# Minibinder mutations against a bacterial thermonuclease family protein

Target sequence: MRLLKVLLLLLPLIGWSIELQPNHRYICYVAKVSDGDTIKCRFPYPVSERVETYPVRLIGIDTPETGVRKKNTGKQAREMEEIAEDYYRKRVDIDRRDVVKMGLEAKRFVENLLKEVYVVVVETDVQPTDRYGRILGYVWLPDGRMLNEEIICHGYALPLTVPPNVKYKDLFLKCFRKAVEERKGLWGELAR

Starting minibinder, 63 residues: PSDDMSDDLLKLFYKLDSAFSKLSDASKENDEKLIKEYKKLKKNFSSDEAKDLDFLYSVFMKR

This is the structural model for those sequences.
């Protein structure tokens, strides 16, 4: 009877995804850069027995897609054309392959940032996960920088504000505007 | 980037997680207890490992 009760209490913890708390901090080991706004982390606690690494989607930013077939790739092309017109008074024709090229540049920027980094801290906001099972986070680096901030401040991302996760919204908007005005990263290519 | 961590890296990672939990609990009380807990934990970390502990400690000092 006692062994069965202990086993039943342990089974739910082993068999369930760990519920991440809002406004909380978690250490993780950086296993892979998936693209410019998504990394894979290993956490010290299992989320699934079959998966040791979990996608962490960077809150507040949207890097260009690395896949031509994705729905968002066409939307991003239009958004970048609007930025070129609004900030540079230029009409540019951006196709899906151009977006993918820029997405690979953003991914490479993140890979270079994380080259010697293995332990990071993921900070959750009001909503810790999305409907696709991704962890939504701000990623803090050992030198005190925020990965999300570094990406958008260096001109590799559009701002993407999705309530309720708005803690650093004003910071990212300021960085984005400055990066576009200073023609950093991807925006330097569009400005030419 | 491997899906597998070395056994030594895994041991360090779980050691860091344990320390992070203790620092988190201490920080909820006050800065004096956070500083005390950090100094206590640091005695069990090698010089190579201490940089990682210092990073985790800094997360709570930036609040």
């Amino acid at each position: 009877m006692r062994l069965l009760k202990v086993l039943l209490l342990l089974l739910p913890l082993i068999g369930w995804s760990i519920e991440l708390q809002p406004n909380h901090r978690y250490i993780c080991y950086v296993a892979k850069v998936s693209d410019g706004d998504t990394i894979k982390c290993r956490f010290p606690y299992p989320v699934s027995e079959r998966v040791e690494t979990y996608p962490v989607r960077l809150i507040g930013i949207d890097t260009p897609e690395t896949g031509v077939r994705k729905k968002n790739t066409g939307k991003q092309a239009r958004e970048m054309e609007e930025i070129a017109e609004d900030y540079y008074r230029k009409r540019v024709d951006i196709d899906r392959r151009d977006v993918v090229k820029m997405g690979l540049e953003a991914k490479r920027f993140v890979e270079n940032l994380l080259k010697e980094v293995y332990v990071v801290v993921v900070e959750t906001d009001v909503q810790p996960t999305d409907r696709y099972g991704r962890i939504l986070g701000y990623v803090w680096l050992p030198d005190g920088r925020m990965l999300n901030e570094e990406i958008i401040c260096h001109g590799y991302a559009l701002p993407l504000t999705v309530p309720p996760n708005v803690k650093y919204k004003d910071l990212f908007l300021k960085c984005f505007r400055k990066a576009v005005e200073e023609r950093k990263g991807l925006w330097g290519e569009l400005a030419r | 980037p491997s899906d597998d961590m070395s056994d030594d890296l895994l041991k360090l990672f779980y050691k860091l997680d344990s320390a992070f939990s203790k620092l988190s609990d201490a920080s909820k009380e006050n800065d004096e207890k956070l500083i005390k807990e950090y100094k206590k934990l640091k005695k069990n970390f090698s010089s190579d490992e201490a940089k990682d502990l210092d990073f985790l400690y800094s997360v709570f000092m930036k609040r």

All structures and binding changes described here are computed predictions, not measurements.

## F13K

By the model's reckoning, F13K binds more strongly than the starting design and becomes the reference, the best design so far. In binder helix 1, F13 lies against target I27, C28, Y29, R42 and P44. Lysine keeps only Y29, adding a hydrogen bond involving the backbone. The pose shifts and binder D17 also reaches Y29, so the gain may come from repositioning.

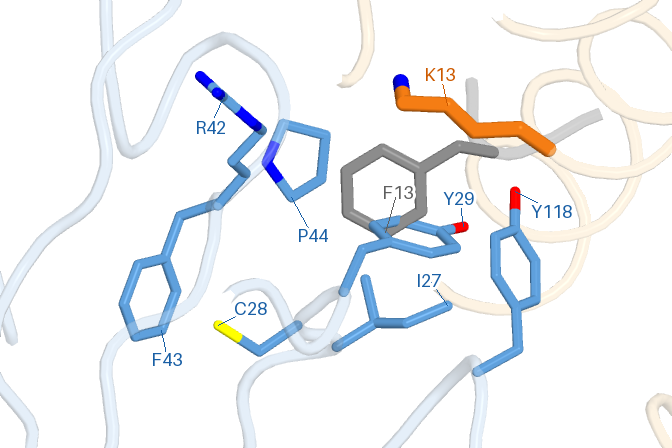
F13K beside target I27, Y29 and P44, with the old side chain gray, the new one orange and target residues blue. The close-ups each come from a single predicted structure, whose polar contacts are dashed; only those that persist from model to model count as bonds in the text.

## D3E, L9N and K13F

Our model estimates that these mutations boost binding, and the candidate becomes the reference. In the binder's N-terminal loop, D3 has no steady contact, whereas the longer E3 forms a salt bridge with target K32. N9 gives up leucine's contact with target Y118, and the restored F13 covers target I27, C28, Y29, F43 and P44.

The pose shifts again: binder D17 leaves target Y29, P1 meets target L114, and S2 pairs backbone to backbone with target V30. No mutation can be credited alone.

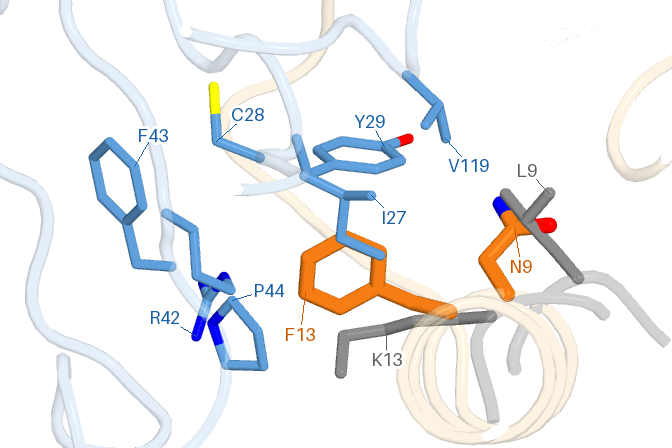
K13F and L9N near target I27, Y29, F43 and P44.

## E3Q, L10W, F13K and F20V

With the reference as the baseline, this set sharply lowers predicted affinity and is dropped. Neutral Q3 loses the salt bridge to target K32, and position 10 remains without a steady partner. K13 moves to target Y118, while the small V20 touches target I27 and P44 instead of spanning R25, Y26, I27 and V121. Binder P1 and S2 lose contacts as the pose shifts. The lysine that helped earlier does not rescue this combination.

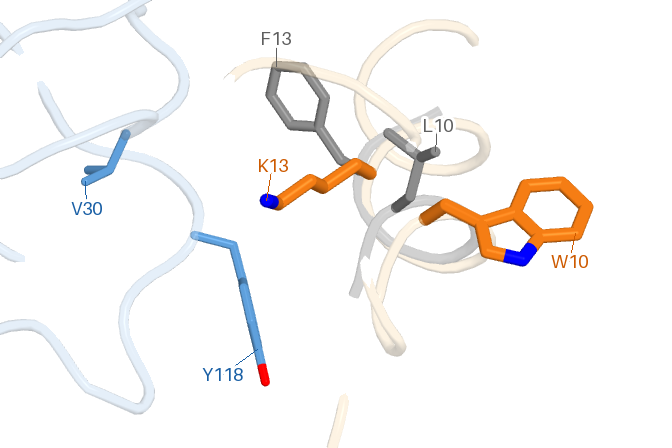
F13K and L10W near target V30 and Y118, with the old binder laid onto the new pose.

## N9Y, F20W, F55Y and K62E

Judged against the reference, these mutations confer much weaker predicted binding and are discarded. The model cannot place the binder reliably, so the new contacts are unknown. In the reference, F55 in helix 3 sits against target V120, V121, W140, L141 and P142, a greasy patch that may not suit a hydroxyl. The candidate also enlarges binder residues 9 and 20 and reverses the charge of K62, which hydrogen-bonds to the backbone of target G144.

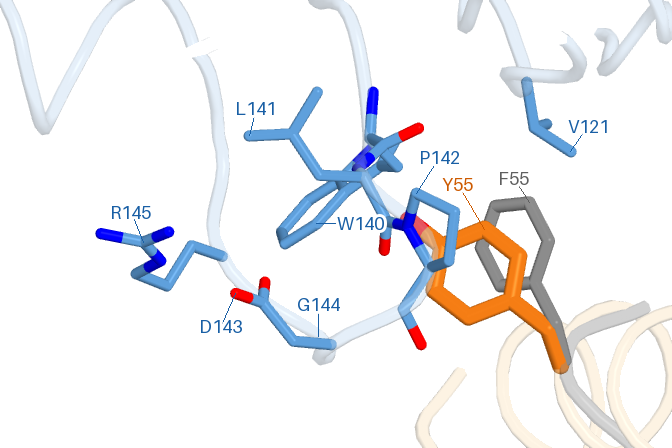
F55Y near target V121, W140 and P142, with the variant laid onto the earlier pose.

## E3K, F13Y and R63K

Modelled binding by this candidate trails far behind the reference, which stays. No dependable pose emerges. Lysine at binder position 3 could repel target K32, and tyrosine adds a polar group to a ring resting on target I27 and P44. The binder's terminal R63 only grazes target R25, so it has little contact to lose.

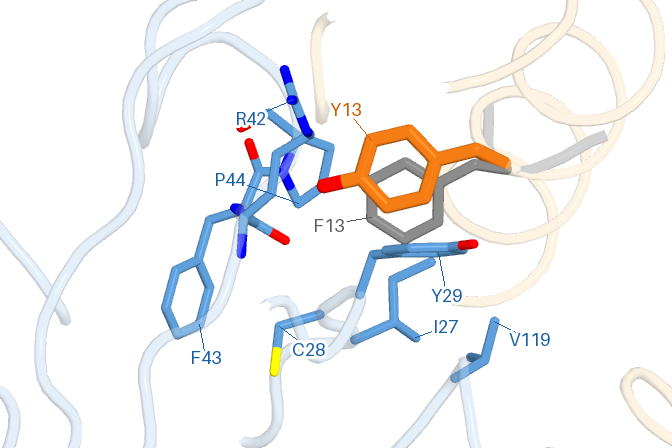
F13Y near target I27, Y29 and P44, with the variant laid onto the earlier pose.

## N30S, D52L, V59I and R63K

By the model's reckoning, this candidate is a stronger binder, and it becomes the reference. In helix 3, L52 packs against target V119, where aspartate had no steady contact. I59 keeps valine's contacts with target R25 and V121 and extends to W140. Binder S30 and K63 have no steady partners. Extra hydrophobic coverage is a plausible cause, though none of the mutations is tested alone.

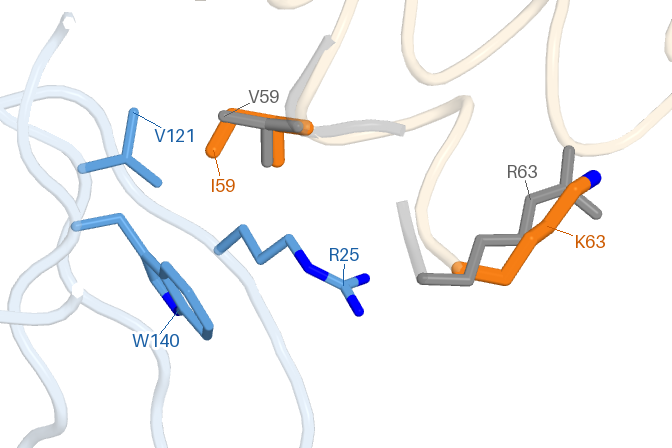
V59I and R63K near target R25, V121 and W140.

## P1N, D4N, M5L and I59L

Our model estimates that these mutations greatly diminish binding, so they are not kept. The binding pose is uncertain. In the reference, binder P1 rests on target V30 and L114, M5 lies on target Y29 and R42, and D4 brushes that same pair. Polar asparagine may be a poor substitute for proline's ring, and leucine changes the shape at both 5 and 59, but the effects cannot be separated.

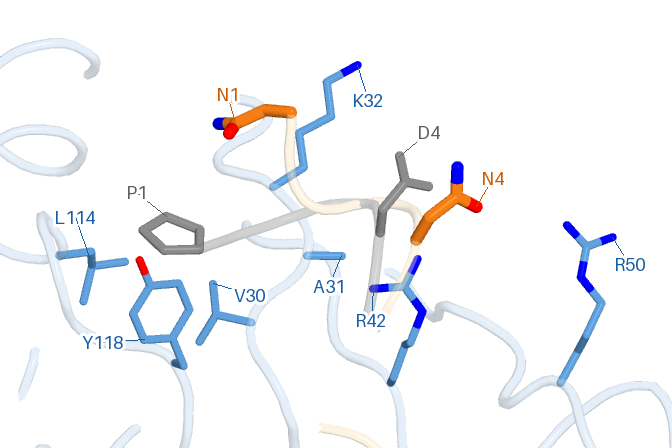
P1N and D4N near target V30, R42 and L114, with the variant laid onto the earlier pose.

## E3F

With the reference as the baseline, E3F lowers predicted affinity steeply and is rejected. Binder E3 lies against target K32, and its backbone hydrogen-bonds to target A31 and R42. Phenylalanine moves to target Y29 and Y118, and neighboring binder S2 loses its bonds to target V30 and R42. The aromatic packing apparently does not repay the loss of this polar network.

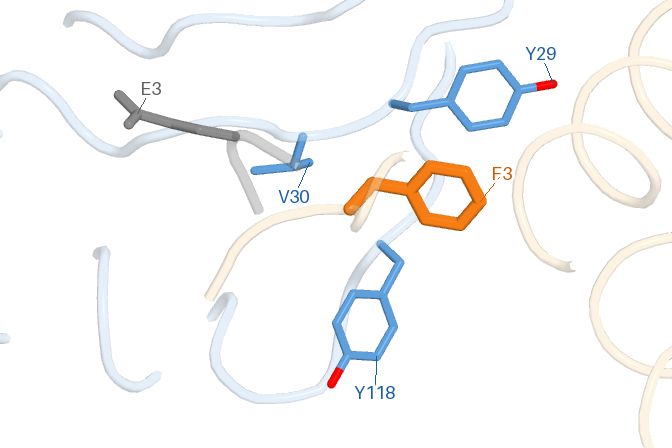
E3F near target Y29, V30 and Y118, with the old binder laid onto the new pose.

## F13Q, Y14H, L16F and D17E

Judged against the reference, this helix 1 set confers greatly reduced predicted binding and is set aside. Q13 keeps only target Y29 from phenylalanine's broad footprint, and H14 loses target P44. F16 packs more fully on target I27 and V119, and E17 adds a hydrogen bond to Y29. These gains accompany a shifted pose in which binder P1 and S2 lose contacts.

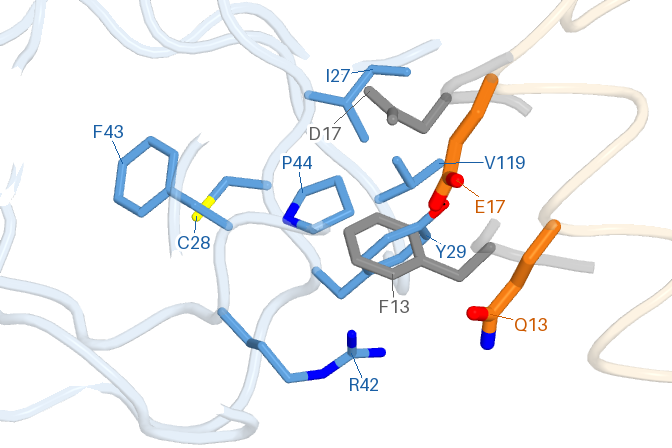
F13Q and D17E near target I27, Y29 and P44.

## S2Y

Modelled binding by S2Y falls short of the reference, so serine stays. Tyrosine packs on target Y29 and Y118 and hydrogen-bonds to Y29. It gives up serine's backbone bonds to target V30 and R42, however, and binder E3 separates from target A31 and K32. The bulky ring probably keeps the loop from lying along the target strand.

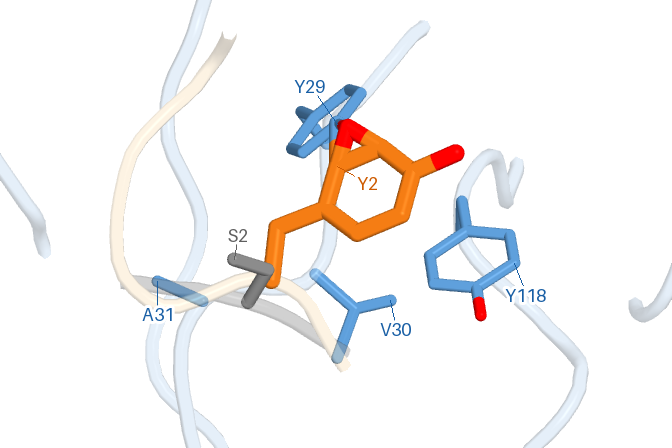
S2Y near target Y29, V30, A31 and Y118.

## P1L, S2M and F13V

By the model's reckoning, this candidate is a far weaker binder, and the reference is unchanged. It has no reliable pose. Larger side chains replace binder P1 and S2 beside target V30, while valine removes the ring that spans target I27 to P44. Either region could account for the loss.

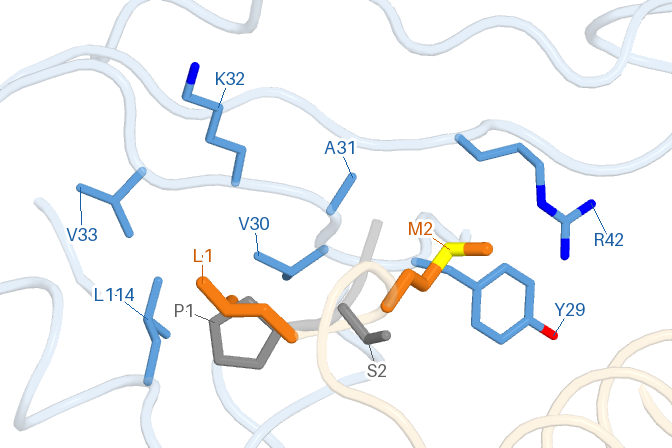
P1L and S2M near target V30, A31 and L114.

## E3Y, D4P, L10Y and K63R

Our model estimates that this set weakens binding substantially, and it is dropped. Y3 lies on target Y29, V30 and A31 without glutamate's hydrogen bonds or K32 contact. P4 meets target Y118, while binder Y10 and R63 make little or no contact. The pose shifts and binder P1 and S2 leave target V30. As with E3F, a ring at position 3 accompanies loss of backbone pairing.

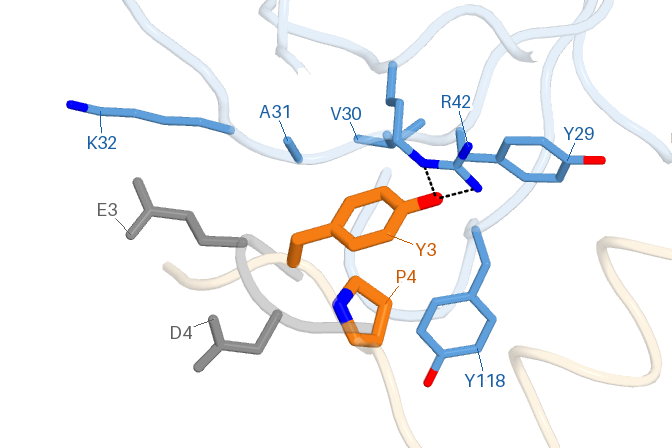
E3Y and D4P near target Y29, A31, K32 and Y118.

## F13V

With the reference as the baseline, F13V markedly lowers predicted affinity and is not kept. This mutation alone leaves the model unable to settle on a pose. Short, branched valine probably cannot cover target I27, C28, Y29, F43 and P44 as the ring does. Lysine's earlier gain came in a different sequence and pose, so the need for a ring may be specific to this arrangement.

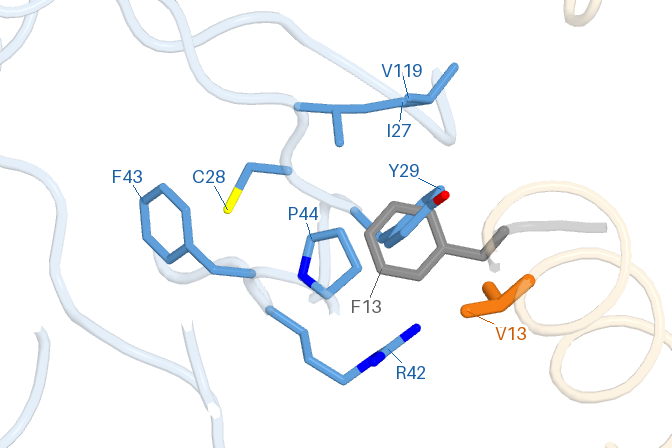
F13V near target I27, Y29, F43 and P44.

## F55Y, I59L and K62L

Judged against the reference, these mutations confer much poorer predicted binding and are discarded. No trustworthy pose is available. Binder F55 and I59 normally share target V121 and W140, and K62 bonds to the backbone of target G144. F55Y and I59L each appear in an earlier losing candidate, but neither is isolated.

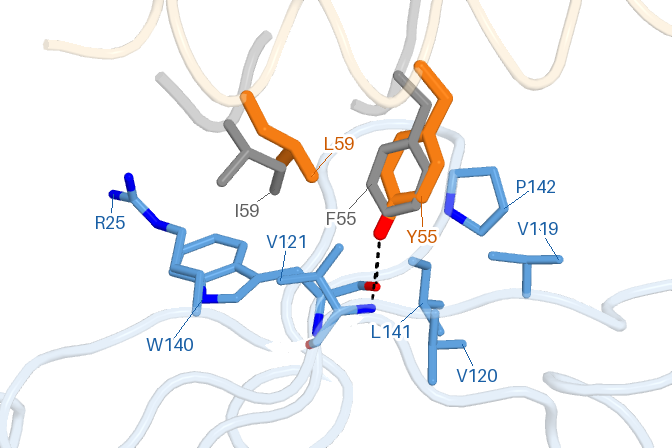
F55Y and I59L near target R25, V121 and W140.

## S2Y, E3A and I59Y

Modelled binding by this candidate lags far behind the reference, which stands. Its placement is uncertain. S2Y is already unfavorable alone, alanine removes the acidic side chain beside target K32, and tyrosine may crowd the site between target R25, V121 and W140.

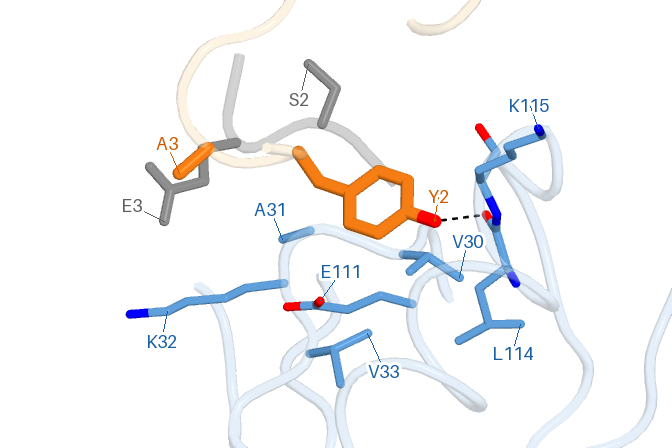
S2Y and E3A near target V30, A31 and K32.

## F60Q

By the model's reckoning, F60Q is a stronger binder and becomes the reference. F60, in binder helix 3, has no steady target contact, and glutamine only brushes target R25. A polar residue may suit this edge of the interface, but the contacts do not explain the gain.

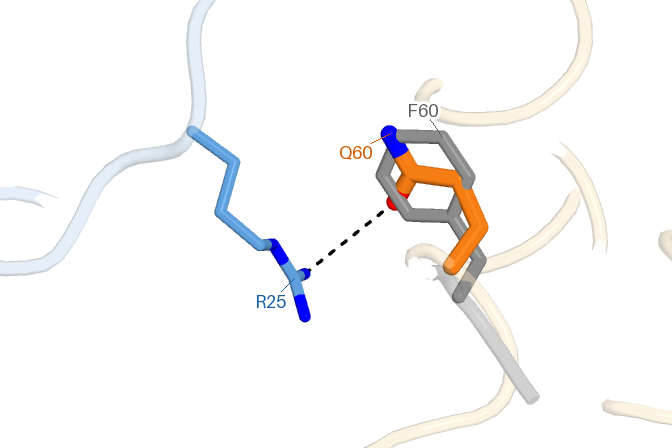
F60Q beside target R25.

## S2N, E3H, F20I and L52W

Our model estimates that these mutations severely diminish binding, so they are rejected. N2 loses serine's backbone bonds. H3 keeps a bond to target R42 but trades the A31 pairing and K32 salt bridge for packing on target Y29, V30 and Y118. I20 loses target Y26, and W52 reaches only the target residues that leucine already covers, V119 and P142.

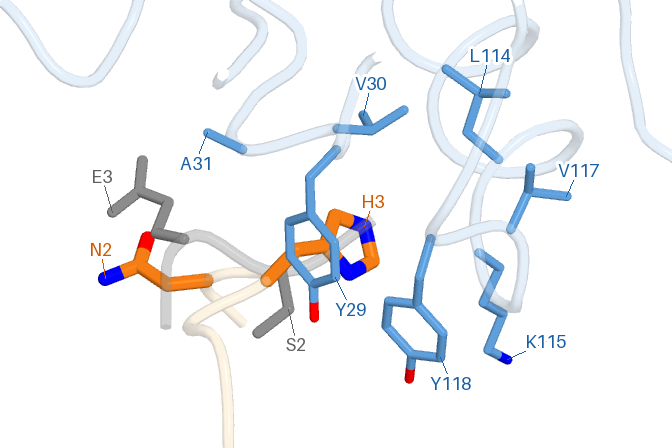
E3H and S2N near target Y29, V30 and Y118, with the old binder laid onto the new pose.

## M5E

With the reference as the baseline, M5E lowers predicted affinity, so methionine stays. Binder M5 packs on target Y29 and R42, whereas glutamate finds no steady partner, despite the arginine's opposite charge. Binder N9 and L10 gain contacts, but P1 loses target L114 and S2 loses its backbone bonds. Methionine's flexible, nonpolar side chain may help hold the loop down.

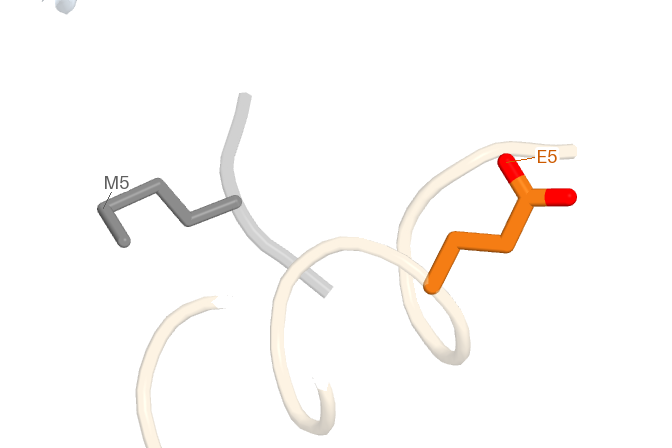
M5E with the old binder laid onto the new pose and no target residue close enough to draw.

## Final design and target preferences

The best design is the F60Q candidate: PSEDMSDDNLKLFYKLDSAFSKLSDASKESDEKLIKEYKKLKKNFSSDEAKLLDFLYSIQMKK

It carries D3E, L9N, N30S, D52L, V59I, F60Q and R63K, with position 13 back to phenylalanine. Its predicted binding is far stronger than the starting design's, and its interface is modelled with confidence.

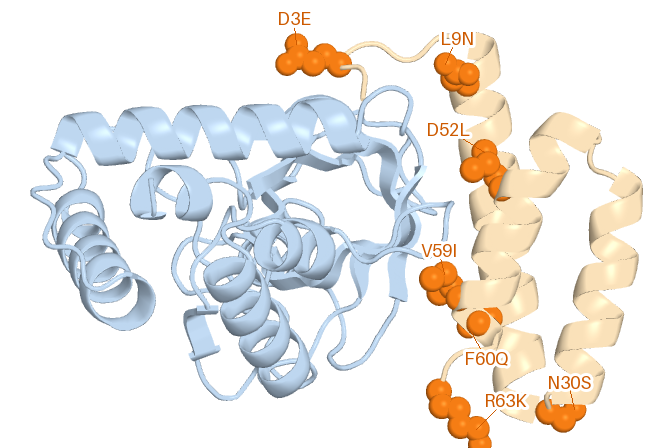
The final complex, with the target pale blue, the binder pale orange and side chains that differ from the start as orange spheres.

The predictions favor a binder N-terminal loop that pairs with the backbone of target V30 and A31. This goes with P1 against target L114, a small serine at 2, glutamate at 3 beside target K32, and methionine at 5 on target Y29 and R42.

On the helices, they favor phenylalanines at 13 and 20 over the target surface around I27, and hydrophobic L52, F55, L56 and I59 across target I27, V119, V121, W140 and P142. Glutamine is preferred to phenylalanine at the peripheral position 60. Support for positions 1, 20, 52, 55 and 59 comes from combined mutations, and L56 rests on contacts alone.

The clearest things to avoid are aromatic residues at 2 or 3, glutamate at 5 and valine at 13. For this pose, the model consistently disfavors candidates that gain side-chain contacts at the expense of the N-terminal backbone pairing.